Reading a nanobody interface, mutation by mutation

Our target is a DUF3291 domain-containing protein from an Acidobacteriota bacterium, possibly just one domain of it: MPKPNKWKFFKDADEAREYVVLLSYLPLKKFRTIPKFLRATSKIEKQLSESQGLIGYSLHAELLKKKFWTLSVWEDRKSLGAFVSHLPHRQTMIDLAYAMSQTKFTDWAVKGSDVPPDWDGAKRHMASE

The starting binder is a nanobody: QVQLQESGGGLVEAGGSLRLSCLGSGLISSIYGVGWFRQAPGKEREFVASIFSDDGSTNYADSVKGRFTISRDNAKNTVYLQMSSLKPEDTAVYYCAGLKRTHNFVWGQGTQVTVSS

Predicted complex (target, then binder):
């Protein structure tokens, strides 16, 4: 089973506090677009590292299946919304629209004691929607 | 649901100009970004230009910068691509795509642009 990347944390989670988790699913149509996608991912990682309200994130690449996932934890929905709807993230979605199959973004609340969320649990949560 | 329809394609001589339209209908409010793409025979579909509804910001592929202009007319629910200084290399089927707030895409059917030498 391919492994997700190690979590990067920018803040500690307060165990009693509630946070917002985002799981994004980005499937590519063809293997040959993977290099362009990975270059775009580097820009998104810089955006993440500079985003207010980010607690931490983890990336997961299923290269043989051309499936790419991001799991992130945010202080609130305002912080999450700012990341998703600003540069470079929103332009990256447009730039790569031709190369992607059906994408999906799912968010939900978790307690700080459950940070970081379990990857398998997160994927099951998206599948149940 | 939302639908997009391109129009304005045709045959034009090199150095000429053409304006494409991407007309939206249905749940237009579900779209917050529109991109133009093109696909030449035997090639992959490529990005051309984009515009976002919230701040009107635009972006262009390097191959079209200075020659193409994307714009939006909110009263007509239409996004335009003004193409000038056209080259034979611009020959392609042009598509518009809308980025929905749910982060998936809706595509138009395409309009053919042919630039003769």

Both chains are numbered sequentially, without an antibody numbering scheme. Every structure here is modelled, and every effect on binding comes from a computed score rather than an experiment.

The nanobody sits mainly against a helical stretch of the target, from R90 to Y98. Its CDR1 and CDR2 gather around target R90 and Q91, framework aromatics cover target I94, A97 and Y98, and CDR3 reaches across target M93 toward a strand. Framework E44 forms a salt bridge with target R32.

What happens if F52, a CDR2 ring resting on target R90, Q91 and I94, becomes glutamine? F52Q is expected to hurt binding, and the model cannot place this design reliably. A polar amide probably makes a poor cover for I94 and the carbon stems of its neighbours.

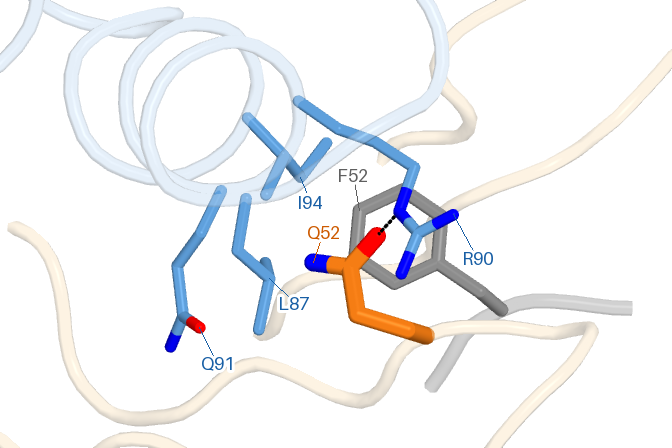
F52Q beside target L87, R90, Q91 and I94, with the old side chain gray, the new one orange and the target blue. In every panel, a dashed line is a polar contact in that particular model; the text goes by what most predictions agree on, which may be fewer bonds.

What about F52Y/L99M, which adds a hydroxyl to that ring and replaces the CDR3 leucine touching target M93 and I94? This design is far inferior by the score, with no dependable pose. The hydroxyl may crowd the helix, but we cannot separate the two mutations.

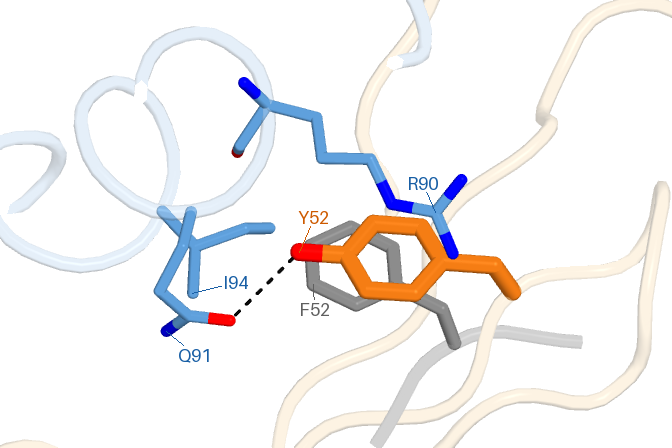
F52Y with target R90, Q91 and I94.

S50, in CDR2, hydrogen-bonds to target Q91; how does S50L fare? It is expected to hurt badly, and its placement is uncertain. Leucine cannot make that bond, and likely brings too much bulk.

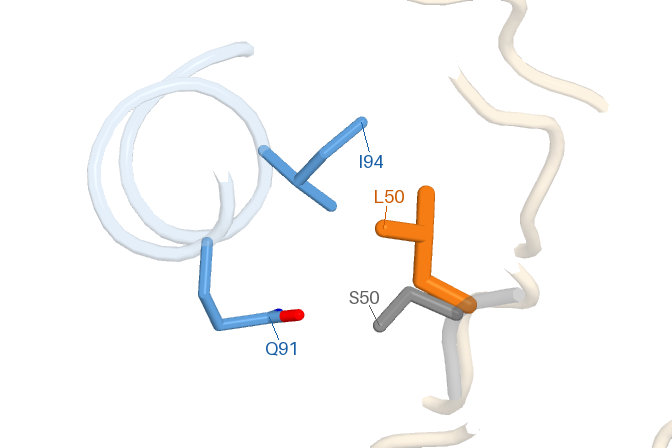
S50L, laid onto the earlier design's pose, with target Q91 and I94.

And D55L, at a CDR2 aspartate that forms a salt bridge with target R90? The design is inferior by the score and has no trustworthy pose. Presumably the arginine misses its negative partner, even with binder D54 nearby.

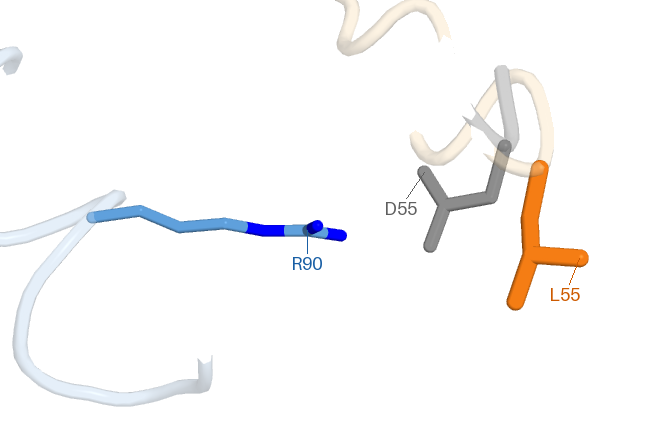
D55L with target R90.

Can lysine stand in for the serine bonded to target Q91? S50K is expected to hurt a great deal, and the model settles on no clear arrangement. Lysine can donate hydrogen bonds, but it is long and positive, perhaps an awkward neighbour for target R90.

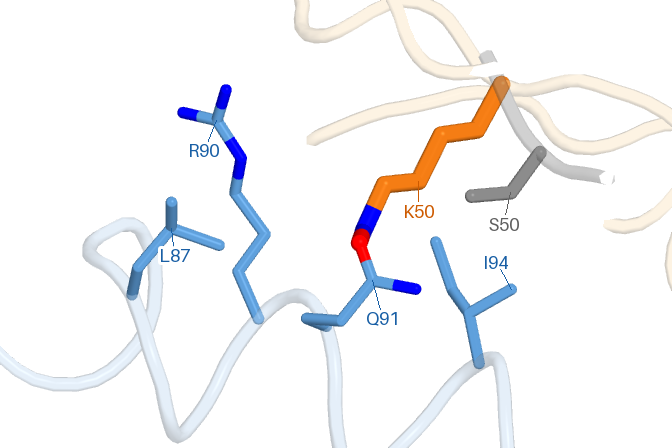
S50K with target L87, R90, Q91 and I94.

What do you expect from D55F/N59D, which changes the aspartate paired with target R90 and the CDR2 asparagine lying against target Q91? By the score it is far inferior, again without a reliable pose. Losing the salt bridge and putting an acid near target D95 could each contribute.

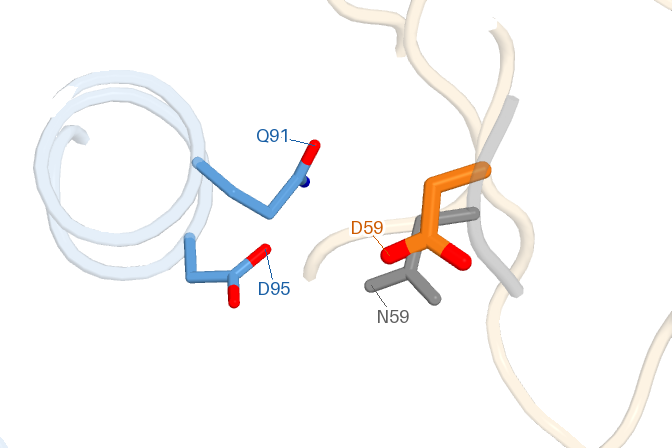
N59D with target Q91 and D95.

In CDR3, L99 touches target M93 and I94, while H103 leans on target V84 and F105 and makes a backbone hydrogen bond to target T103. What does L99M/H103G do? It is expected to help, and becomes the current lead. M99 keeps the leucine's partners and also reaches target R90. G103 retains the backbone bond without the histidine's packing, and framework F37 loses touch with target A97. A flexible methionine and a freer backbone may let the loop settle, though neither earns the credit alone.

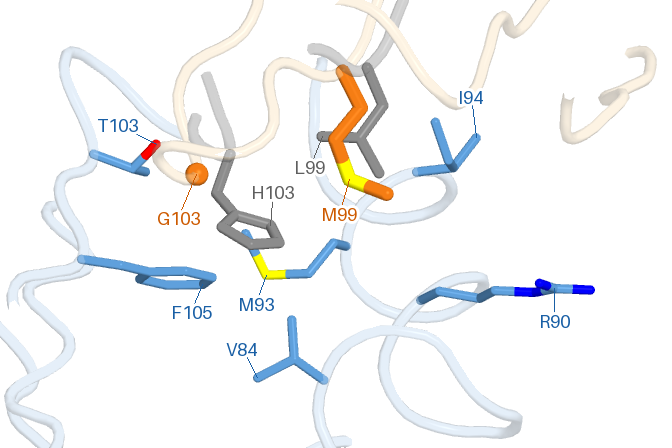
L99M/H103G with target V84, R90, M93, I94, T103 and F105.

With CDR3 changed, how does S50L do, again replacing the serine that bonds to target Q91? It is far inferior to the current lead by the score, and its pose remains unresolved. The preference for a small polar residue seems to hold with either loop.

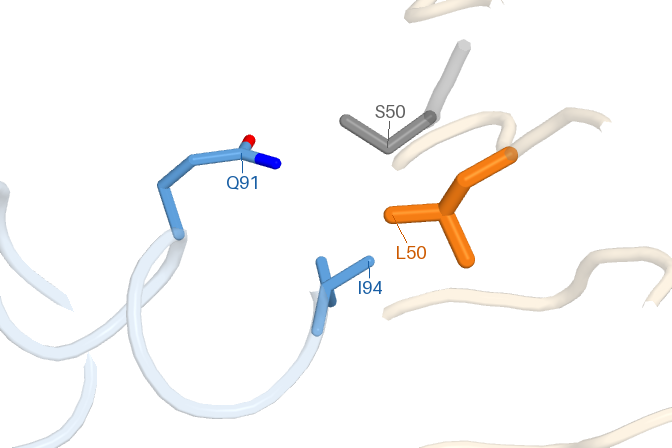
S50L with target Q91 and I94.

Binder G103 holds target T103 through its backbone, and binder F105 covers target M93, I94, A97 and M100. What follows from G103R/F105S? The pair is expected to hurt severely, and yields no convincing pose. Serine would leave a hydrophobic patch bare, and arginine may disturb the loop; either could be responsible.

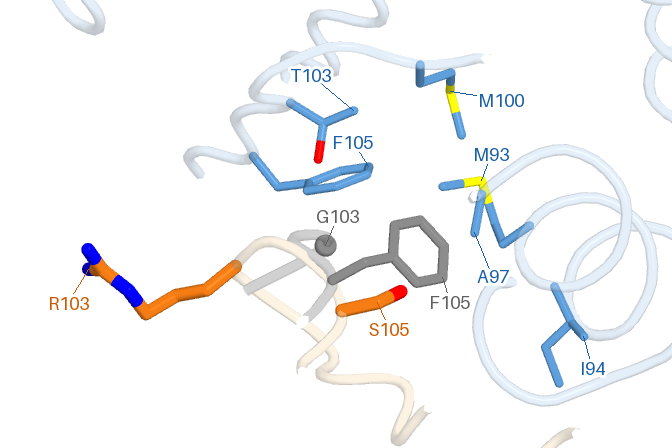
G103R/F105S with target M93, I94, A97, M100, T103 and F105.

Suppose F52, still on target R90, Q91 and I94, becomes leucine? F52L is far superior by the score and takes over as the current lead. L52 stays on R90 and Q91, while binder Y32 gains target V84 and L87, and binder F37 regains target A97. Binder positions 37, 47 and 52 all leave I94, and S57 loses its hydrogen bond to R90. A smaller, still nonpolar side chain apparently lets the whole nanobody reseat itself.

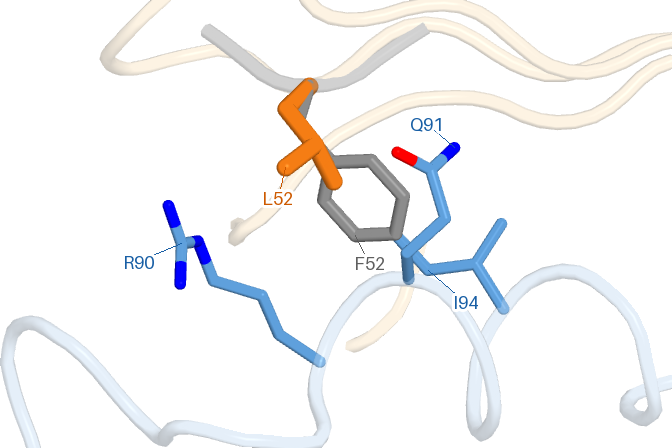
F52L, with the old binder laid onto the new pose, beside target R90, Q91 and I94.

How much does a methyl group matter at G103, whose backbone bonds to target T103? G103A is expected to hurt greatly, and the model loses confidence in the complex. The loop may now rely on a shape or close approach that favors glycine, although the starting design accommodated histidine.

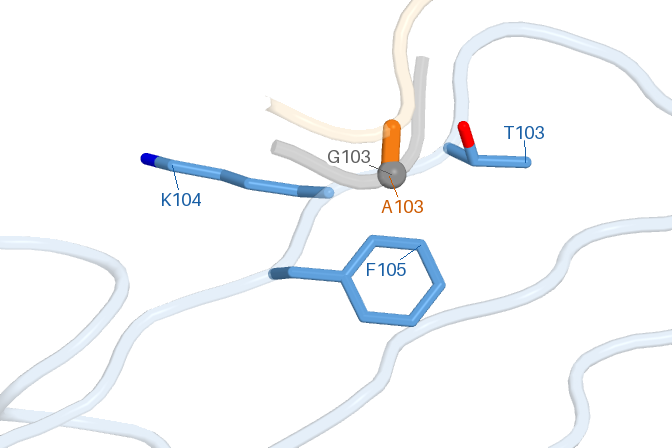
G103A with target T103, K104 and F105.

What about L52G/S57G in CDR2, where the leucine lies on target R90 and Q91 and the serine only grazes Q91? The score rates this design far inferior, and no firm pose emerges. Lost packing and a floppier loop are both plausible causes.

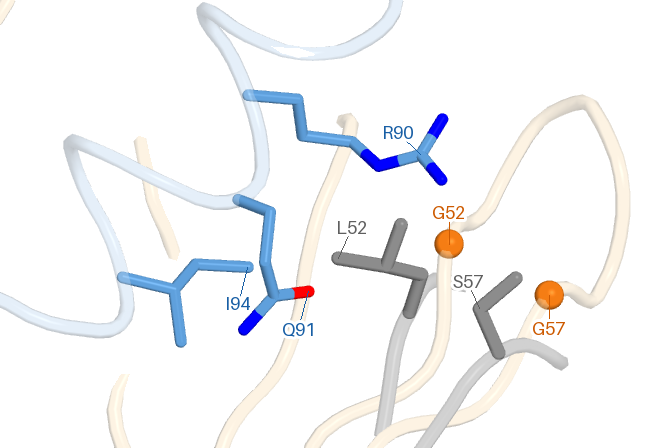
L52G/S57G with target R90, Q91 and I94.

Would asparagine suit position 103, where glycine makes the backbone bond to target T103? G103N is expected to do substantial harm, with no reliable placement. Asparagine often tolerates glycine-like backbone angles, so lack of room may be the problem, though the contacts cannot tell us.

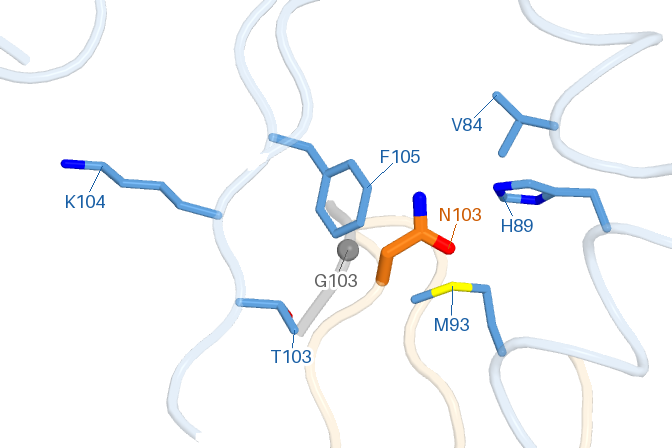
G103N with target V84, H89, M93, T103, K104 and F105.

What if L52G comes alone, removing the side chain on target R90 and Q91 but keeping S57? It is far inferior by the score, and its pose is uncertain. This mutation is thus enough for a large predicted loss, suggesting that position 52 needs some nonpolar bulk.

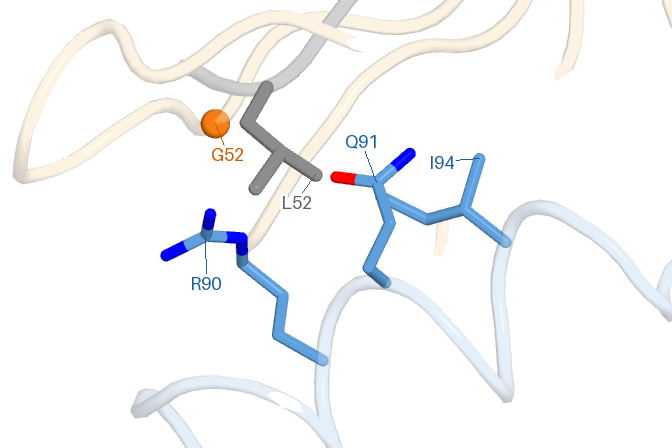
L52G with target R90, Q91 and I94.

Binder F105 now rests on target M93, A97 and M100; what does F105Y bring? It is expected to help, and becomes the current lead. Tyrosine keeps that packing, adds target T103 and hydrogen-bonds to the backbone of M93, while binder R101 comes to touch target V84. The hydroxyl likely anchors a ring that already fits.

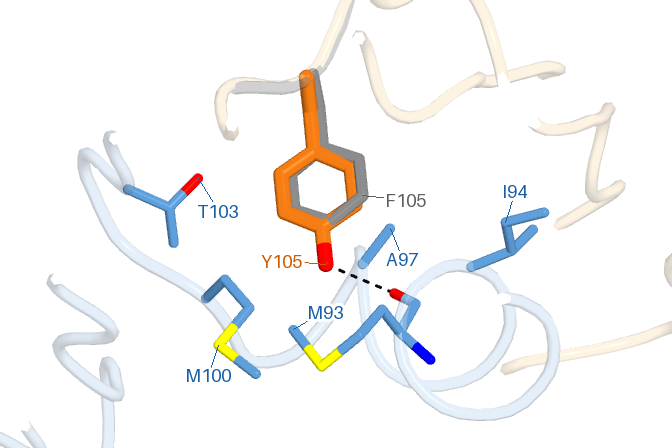
F105Y with target M93, I94, A97, M100 and T103.

The best design overall carries F52L/L99M/H103G/F105Y. It is far superior to the start by the score, and its interface is predicted with confidence: QVQLQESGGGLVEAGGSLRLSCLGSGLISSIYGVGWFRQAPGKEREFVASILSDDGSTNYADSVKGRFTISRDNAKNTVYLQMSSLKPEDTAVYYCAGMKRTGNYVWGQGTQVTVSS

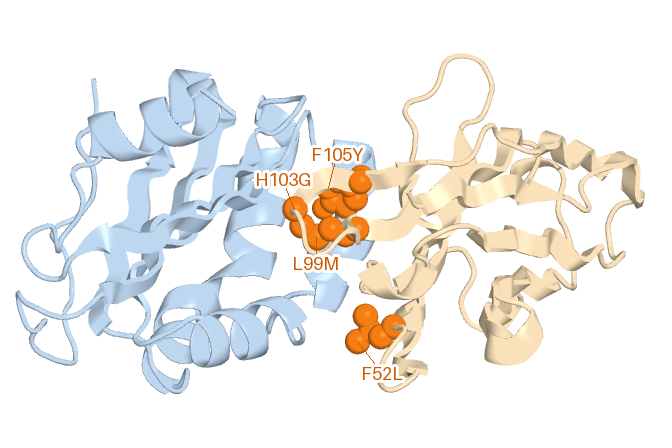
The final complex, with the target pale blue, the binder pale orange and the side chains that differ from the start as orange spheres.

So what does this target want? In CDR2, the predictions favor small, polar S50 bonding to target Q91 and D95, medium-sized nonpolar L52 on target R90 and Q91, and an acid at 55 joining D54 against R90. In CDR3, they favor glycine at 103 beside target T103, introduced together with M99 on target M93, and tyrosine at 105 over target M93, A97 and M100. Binder Y32 on target V84, L87 and R90, the framework aromatics around target Y98, and binder E44 paired with target K30 and R32 complete much of the modelled interface, though none was varied. The predictions argue against bulk at 50, glutamine or glycine at 52, losing the charge at 55, and even a small side chain at 103 in this loop.